# Shaping a nanobody against a glutaredoxin-like protein

The surface this nanobody covers combines a helix bearing both oily and polar side chains, the end of a second helix, and neighbouring loops. It belongs to a putative glutaredoxin-like GlrX family protein from Actinomycetes.

Target sequence: MPNSAQPDVLVYTTAWCPYCWRLKRQLRGAGVVFTEIDVESDTAAAAYVLSVADGNRTVPTVRIGERVLVAPDFQQVLVALSEATGHAV

Starting nanobody: EVQLVESGGGVVQPGGSLRLSCAASGFTGTTLIEYWYRQAAGIERELIASIFISGTINYVDSVKGRFTISRDNSENTMYLQMNSLRAEDTGLYYCAKLVIVRSSDGSRVRIYNYWGQGTLVTVSS

The predicted pose of the binder on its target:
Amino acid sequence: MPNSAQPDVLVYTTAWCPYCWRLKRQLRGAGVVFTEIDVESDTAAAAYVLSVADGNRTVPTVRIGERVLVAPDFQQVLVALSEATGHAV
Amino acid sequence: EVQLVESGGGVVQPGGSLRLSCAASGFTGTTLIEYWYRQAAGIERELIASIFISGTINYVDSVKGRFTISRDNSENTMYLQMNSLRAEDTGLYYCAKLVIVRSSDGSRVRIYNYWGQGTLVTVSS
């Protein structure tokens, strides 16, 4: 039986991002643990987002393990969590 | 301890109906997604229907309008109502769950994918 810690989830945000607020609320309500990184206050994070979002500072951007989702909705994040966790045998 | 058990498979003629059940027991934590998959011989397993914790339901195009996923939380059971069955629907049908479990003190979180063993559906004349 696969039994693993939650993969690391990083959510890149800005302060004025209603889509980010909605996604964070949905993730918290579901019990998903994530680290929030404000790209306006973290220049390395902003550079990272630019590198994965075709030169844009698109938020929310979500990293799950090695996988990156640009502007995902809640369902897309949950599917990525399922894929990163693997399927039970 | 933790189990998913499918039932309701069988042999049916084309155009017929079956209702699959997926009974869950021994679970703790929160179910994030519930799924139905199917696998025909020689083919990779195909996701056909899902219910997200938000209540959103998705189907693959080949079953839309014919299959309906639902759940009964009081019985901890998920269902797949399959109507207008076709020969290409033949296969082994699995239920699965993505579950998140937080420790009692909230300090640790684990995520699990659980699978049932499958129930066989055969559509033949």
């Amino acid at each position: 039986m696969p039994n693993s810690a939650q993969p690391d989830v990083l959510v890149y945000t800005t302060a004025w991002c209603p889509y980010c607020w909605r996604l964070k609320r949905q993730l918290r309500g579901a019990g998903v643990v994530f680290t929030e990184i404000d790209v306006e206050s973290d220049t390395a994070a902003a550079a990272y987002v630019l590198s994965v979002a075709d030169g844009n500072r698109t938020v929310p951007t979500v990293r799950i393990g090695e996988r990156v989702l640009v502007a995902p909705d809640f369902q897309q994040v949950l599917v990525a969590l399922s894929e990163a966790t693997g399927h039970a045998v | 301890e933790v189990q998913l058990v499918e039932s309701g498979g069988g042999v049916v003629q084309p155009g017929g109906s079956l209702r699959l059940s997926c009974a869950a027991s021994g679970f703790t934590g929160t179910t994030l997604i519930e799924y139905w998959y199917r696998q025909a011989a020689g083919i990779e397993r195909e996701l056909i229907a899902s219910i997200f914790i938000s209540g959103t339901i998705n189907y693959v195009d080949s079953v839309k309008g014919r299959f309906t996923i639902s759940r009964d939380n009081s019985e901890n059971t998920m269902y797949l109502q399959m109507n207008s069955l076709r020969a290409e629907d033949t296969g082994l049908y699995y239920c699965a769950k993505l579950v998140i479990v937080r420790s009692s003190d909230g300090s640790r979180v684990r995520i699990y994918n659980y699978w049932g063993q499958g129930t066989l559906v055969t559509v033949s004349s």

The binder's CDR1 and CDR2 loops sit mainly along the target helix from Phe74 to Ser82. CDR3 meets the same helix and reaches the target loops around Gln6 and Val32. Numbering runs sequentially along each chain, with no antibody scheme.

Every structure and effect on binding here is a computational prediction, with nothing measured. Each mutant carries edits to the binder and is compared with the parent, the best design up to that point.

## Mutant 1

Do Leu98 to Phe and Ile100 to Leu make the binder less effective?

Prediction: No, far more effective. Both CDR3 edits carry forward.

Leu98 rests against target Ser82, while the larger Phe also reaches Leu81. Binder Leu100 keeps the contact with target Val32 and adds Gly31. Fuller packing plausibly outweighs a lost contact between binder Trp115 and target His87, though this mutant cannot divide the credit.

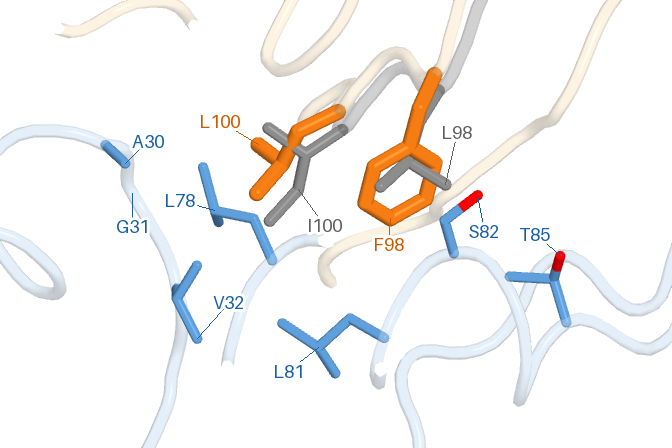
Leu98 to Phe and Ile100 to Leu near target Val32, Leu81 and Ser82, with old side chains gray, new ones orange and target residues blue. These views use one predicted model apiece and draw its polar contacts as dashes; the text counts only contacts that most of the models share.

## Mutant 2

Could Asn113 to Arg cost the binder some of its grip?

Prediction: Yes, the grip loosens sharply.

In the parent, this CDR3 asparagine hydrogen-bonds to target Ser82 and Thr85 and leans on His87. With arginine, the binder has no reliable modelled placement. The long, charged side chain probably cannot reproduce those close-range bonds.

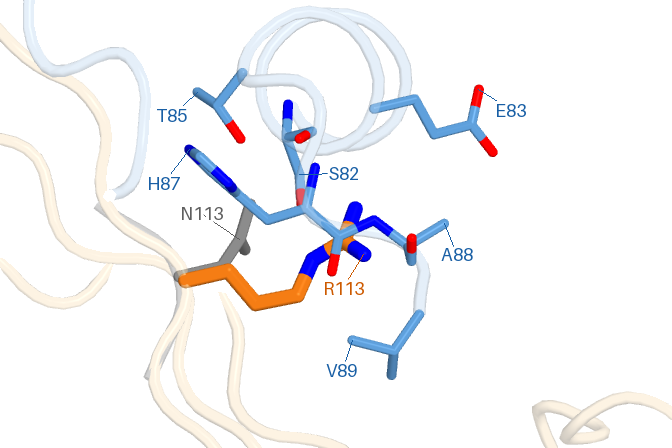
Asn113 to Arg, laid onto the parent's pose near target Ser82, Thr85 and His87.

## Mutant 3

How do Phe98 to Ser and Val109 to Leu rate for binding?

Prediction: Very harmful, most likely.

The parent's Phe98 covers target Leu81 and Ser82, while its Val109 lies against target Gln6 and Val33. The mutant's position is uncertain. Losing the ring is a reasonable suspect, but the extra bulk at 109 may also contribute.

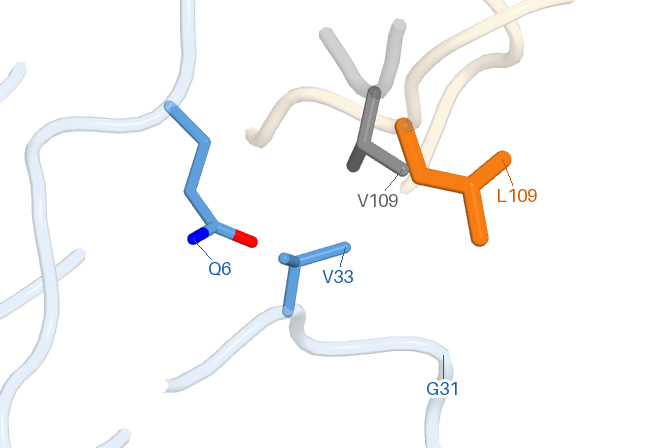
Val109 to Leu, laid onto the parent's pose near target Gln6 and Val33.

## Mutant 4

Would the Phe98 to His mutant bind better or worse than the parent?

Prediction: Far worse.

Histidine keeps a ring at the position facing target Leu81 and Ser82, yet no convincing complex emerges. This suggests that a smaller, more polar ring is a poor substitute for phenylalanine's hydrophobic face.

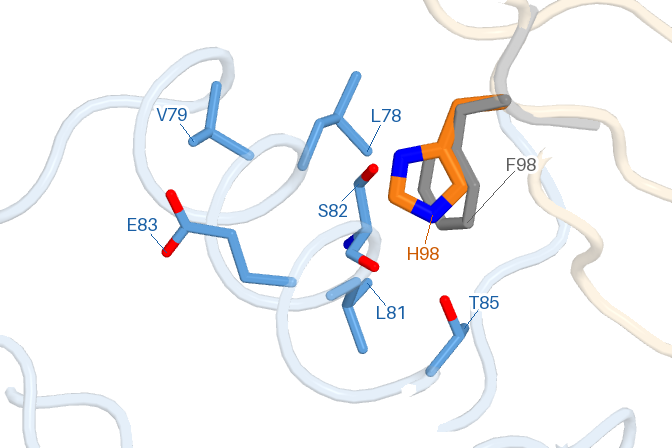
Phe98 to His, laid onto the parent's pose near target Leu81 and Ser82.

## Mutant 5

Do Ile33 to Asn and Thr56 to Arg make the binder less effective?

Prediction: Yes, much less effective.

In CDR1, Ile33 nestles against target Leu78 and Val79; in CDR2, Thr56 hydrogen-bonds to target Gln75. The mutant cannot be placed with confidence. Either a polar amide on that oily patch or a bulky replacement for threonine could be responsible.

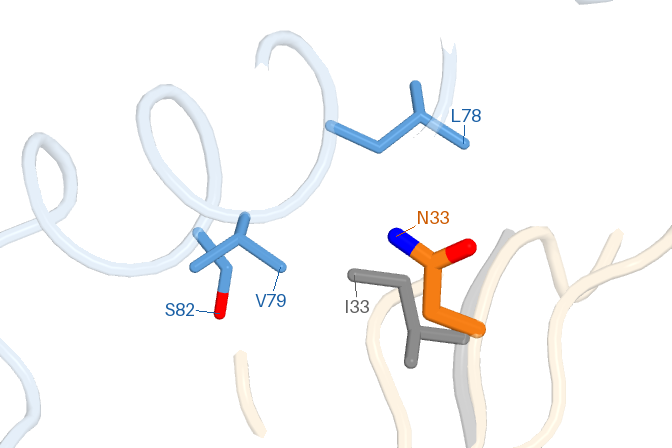
Ile33 to Asn, laid onto the parent's pose near target Leu78 and Val79.

## Mutant 6

Could Ser54 to Asp weaken the binder's grip?

Prediction: No, the grip tightens. Asp54 joins the parent.

Both versions of this CDR2 residue touch target Phe74 and hydrogen-bond to Gln75. Aspartate adds a negative charge, but the unchanged contacts do not explain the gain.

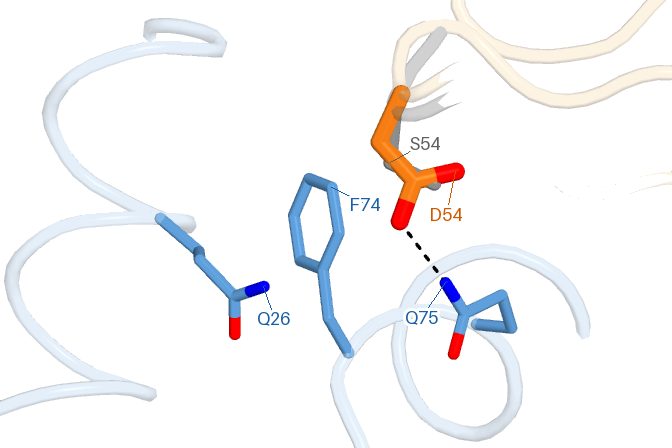
Ser54 to Asp beside target Gln26, Phe74 and Gln75.

## Mutant 7

How does pairing Thr30 to Leu with Phe52 to His rate?

Prediction: Most likely very harmful.

Binder Thr30 only grazes target Ala30, whereas binder Phe52 presses against target Gln75 and Val79. No dependable arrangement emerges for the mutant. Making the better-engaged residue more polar seems the likelier cause, although neither edit is tested alone.

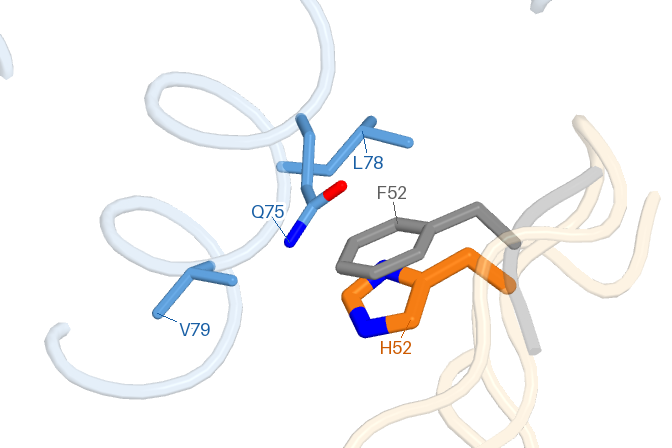
Phe52 to His beside target Gln75, Leu78 and Val79.

## Mutant 8

Would a mutant with Phe98 to Ser and Asn113 to Leu bind better or worse?

Prediction: Much worse than the parent.

Ser98 hydrogen-bonds to target Ser82 but gives up the ring's packing. Leu113 trades bonds to target Ser82 for backbone bonds with His87 and Val89. Elsewhere, binder Tyr35 and Ile111 lose their hydrogen bonds to the target. The new contacts apparently cannot compensate for the old ones.

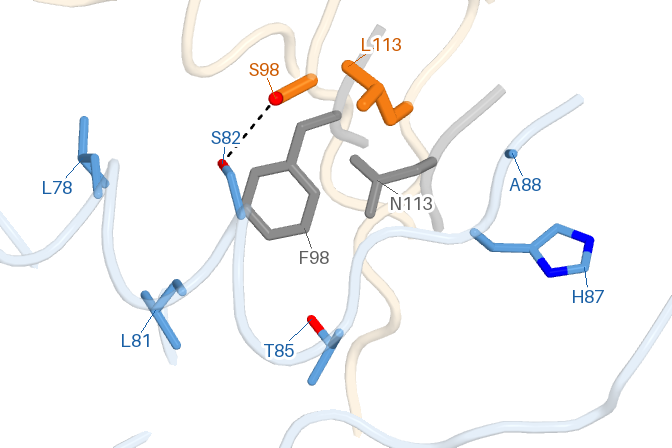
Phe98 to Ser and Asn113 to Leu near target Leu81, Ser82 and His87.

## Mutant 9

Does Asn113 to Ile render the binder less effective?

Prediction: Yes, by a wide margin.

Isoleucine touches target His87, but asparagine's hydrogen bonds to target Ser82, including its backbone, disappear. The two side chains are similar in size, so the missing amide is a likely explanation.

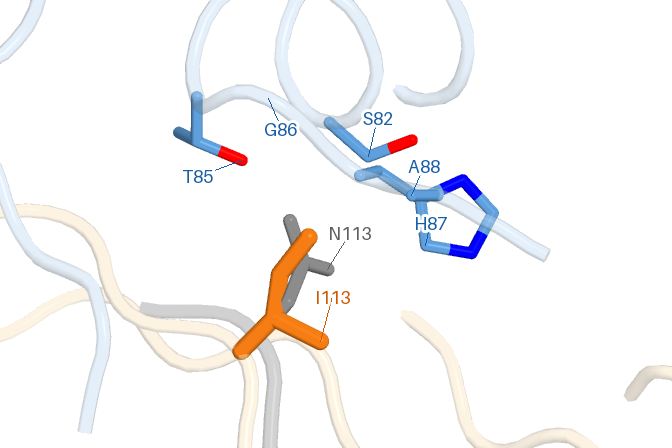
Asn113 to Ile near target Ser82, Thr85 and His87.

## Mutant 10

Could Val109 to Thr and Ile111 to Leu cost the binder some grip?

Prediction: No, it tightens. Both edits are kept.

These CDR3 positions retain their backbone hydrogen bonds to target Gln6 and Ser4, respectively. Thr109 lets go of target Val33, while Leu111 adds target Leu81 to its contacts with Gln6 and Thr85. Among other shifts, binder Phe98 now reaches target Thr85. A closer fit against the helix may explain the gain, which belongs to the pair.

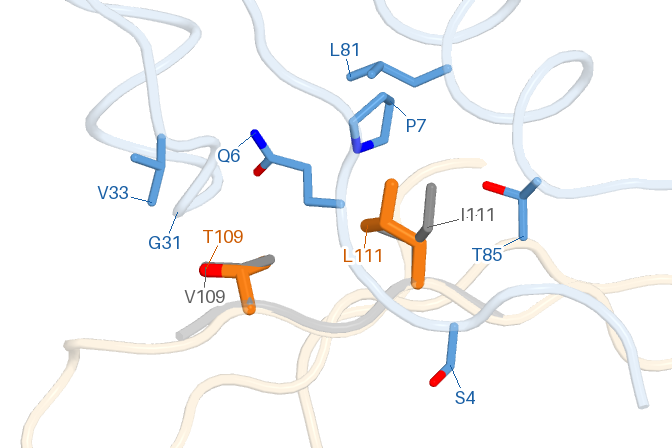
Val109 to Thr and Ile111 to Leu near target Ser4, Gln6, Leu81 and Thr85.

## Mutant 11

How does Leu100 to Val rate for binding?

Prediction: Harmful, most likely.

Leucine lies against target Gly31 and Val32; valine merely brushes Ala30 and Gly31. Binder Leu32 regains a contact with target Ala30, but valine appears too short to cover the loop.

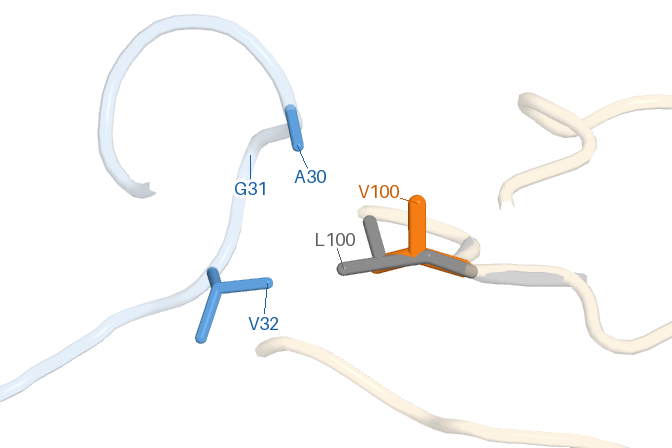
Leu100 to Val beside target Ala30, Gly31 and Val32.

## Mutant 12

Would Leu32 to Val with Thr109 to Asp bind better or worse than the parent?

Prediction: Far worse.

The parent's Leu32 meets target Leu78, and its Thr109 runs alongside target Gln6. The mutant has no well-defined placement. Shortening a hydrophobic contact or introducing charge beside paired backbones could each be costly.

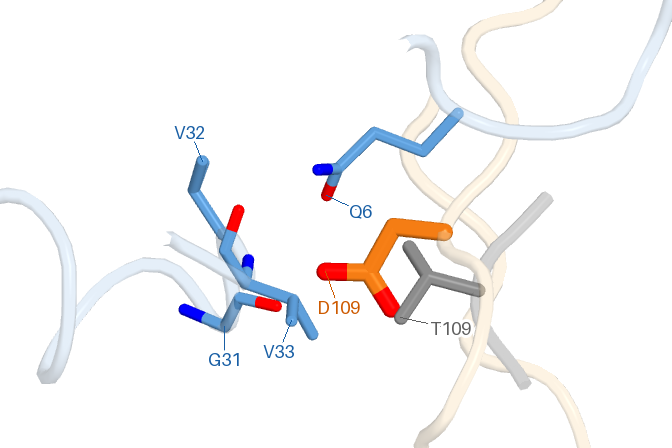
Thr109 to Asp, laid onto the parent's pose near target Gln6 and Val33.

## Mutant 13

Does Asp54 to Ser make the binder less effective?

Prediction: No, about equally effective. The parent keeps Asp54.

Serine preserves the hydrogen bond to target Gln75 and loses the contact with Phe74. This reverses mutant 6 at no clear cost, so aspartate's advantage may be modest or depend on the surrounding sequence.

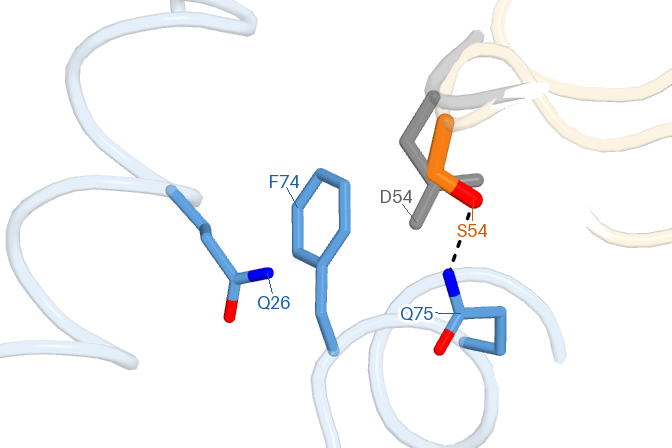
Asp54 to Ser beside target Gln26, Phe74 and Gln75.

## Mutant 14

Could Phe98 to Glu and Leu100 to Val loosen the grip?

Prediction: Yes, severely.

The parent's residues cover target Leu81, Ser82 and Thr85, plus Gly31 and Val32. Where the mutant sits is unclear. Val100 alone carries a smaller penalty, suggesting that swapping the hydrophobic ring for a charge adds further damage.

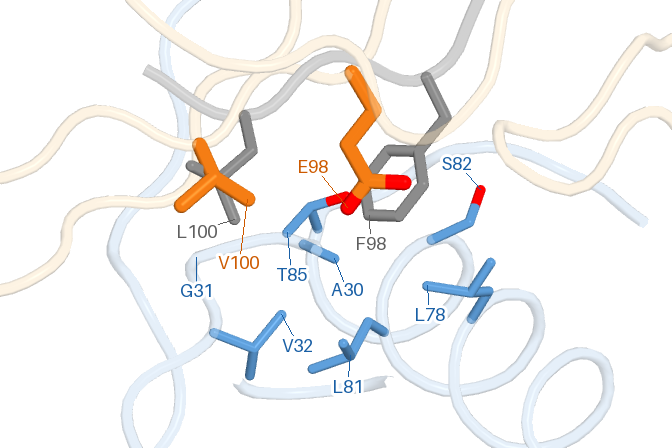
Phe98 to Glu and Leu100 to Val near target Val32, Leu81 and Ser82.

## Mutant 15

How does Phe98 to Tyr rate as an edit?

Prediction: Very harmful, most likely.

Tyrosine keeps the ring's contacts and adds hydrogen bonds to target Thr85 and the Leu81 backbone. However, binder Thr109 loses its backbone bond to target Gln6, and binder Leu111 leaves target Thr85. Accommodating the hydroxyl may disturb the rest of CDR3.

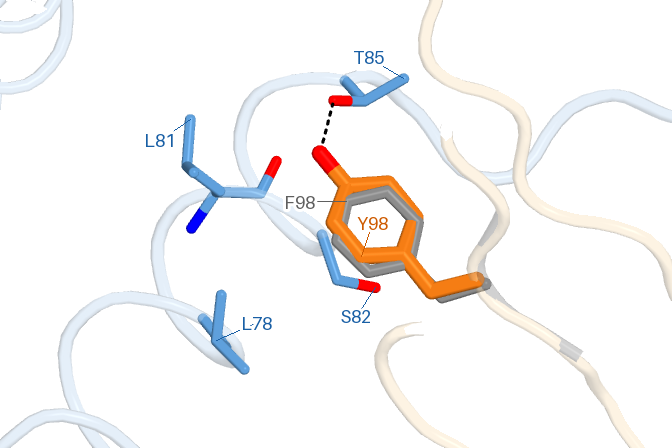
Phe98 to Tyr beside target Leu81, Ser82 and Thr85.

## Mutant 16

Would the Arg102 to Gly mutant bind better or worse?

Prediction: Neither; about the same. Arg102 stays.

This CDR3 arginine touches target Gly31, while glycine makes no lasting contact. Removing the whole side chain changes little, implying that this contact is peripheral.

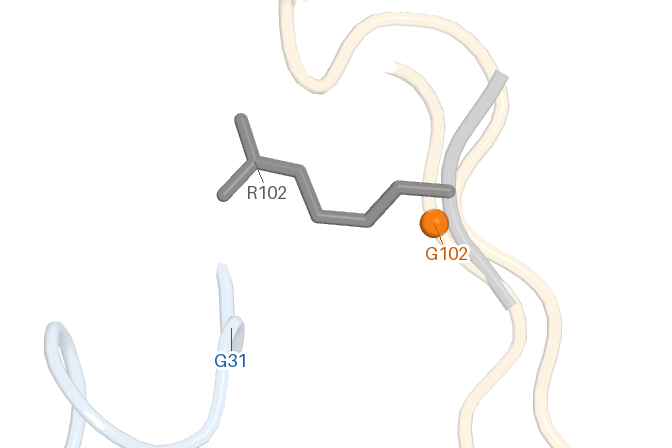
Arg102 to Gly beside target Gly31.

## Mutant 17

Do Leu100 to Glu and Tyr112 to Gln render the binder less effective?

Prediction: Yes, far less effective.

In the parent, Leu100 covers target Gly31 and Val32, and binder Tyr112 rests on target Ser4. The mutant yields no trustworthy pose. Glutamate probably suits that nonpolar patch poorly, though losing the tyrosine ring could matter too.

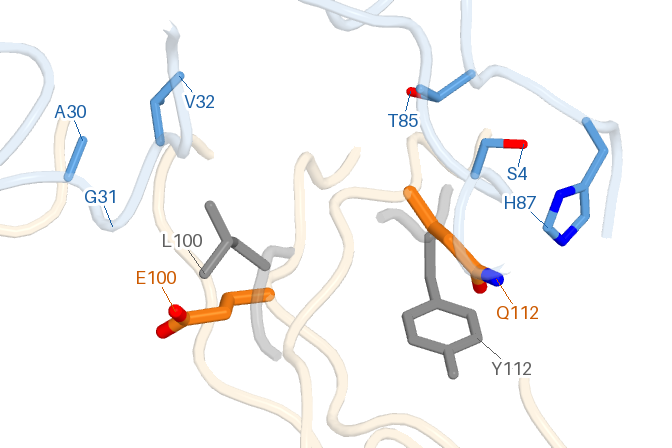
Leu100 to Glu and Tyr112 to Gln near target Ser4, Gly31 and Val32.

## Mutant 18

Could Tyr35 to Asn cost the binder some of its grip?

Prediction: Yes, the grip loosens.

Tyr35 reaches from CDR1 to hydrogen-bond with target Ser82; the shorter asparagine finds no steady partner. Binder Asn113 also loses a bond to that serine, and binder Leu111 and Tyr112 shed contacts, so tyrosine may help position CDR3.

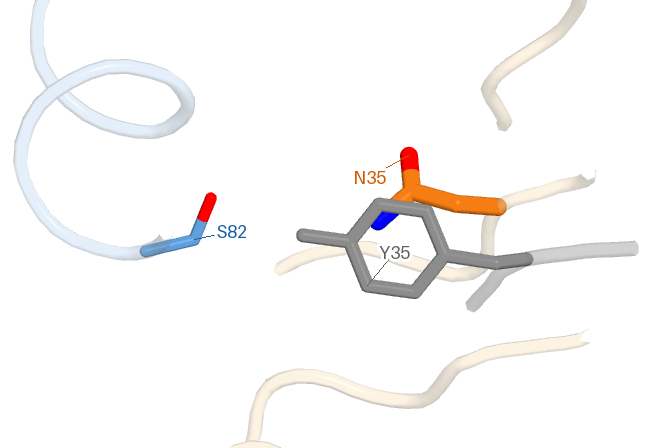
Tyr35 to Asn beside target Ser82.

## What this target wants

The best design is mutant 10, predicted to bind far better than the start, with a confidently modelled interface. It carries Ser54 to Asp, Leu98 to Phe, Ile100 to Leu, Val109 to Thr and Ile111 to Leu.

Final sequence: EVQLVESGGGVVQPGGSLRLSCAASGFTGTTLIEYWYRQAAGIERELIASIFIDGTINYVDSVKGRFTISRDNSENTMYLQMNSLRAEDTGLYYCAKFVLVRSSDGSRTRLYNYWGQGTLVTVSS

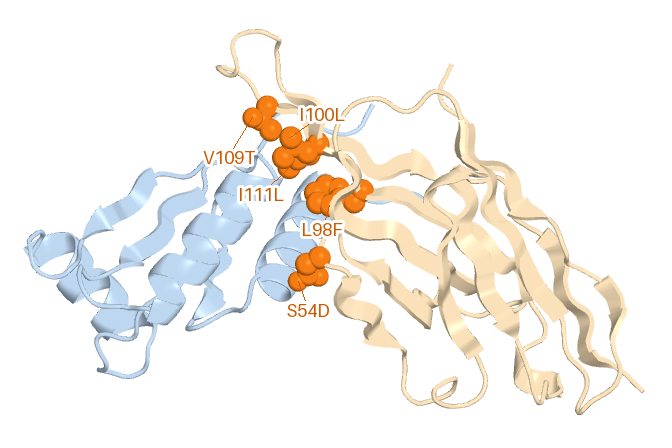
The final complex, with the target pale blue, the binder pale orange and side chains that differ from the start as orange spheres.

The predictions favor hydrophobic side chains of well-matched size: binder Phe98 against target Leu81, Ser82 and Thr85, and binder Leu100 reaching target Gly31 and Val32. They also favor Tyr35 and Asn113 as the binder's hydrogen-bond partners for target Ser82.

Paired edits give less direct support for nonpolar residues at binder positions 32, 33 and 52, over target Leu78 and Val79. The same caution applies to binder Thr109 and Leu111, whose backbones pair with target Gln6 and Ser4. The binder appears more tolerant at 54, where Asp has at most an inconsistent edge over Ser, and at 102, which accepts Gly.

On the binder, the predictions argue against shortening 35 or 100, replacing the amide at 113 with an oily or long, charged group, and adding polarity at 98, even a single hydroxyl that makes new hydrogen bonds.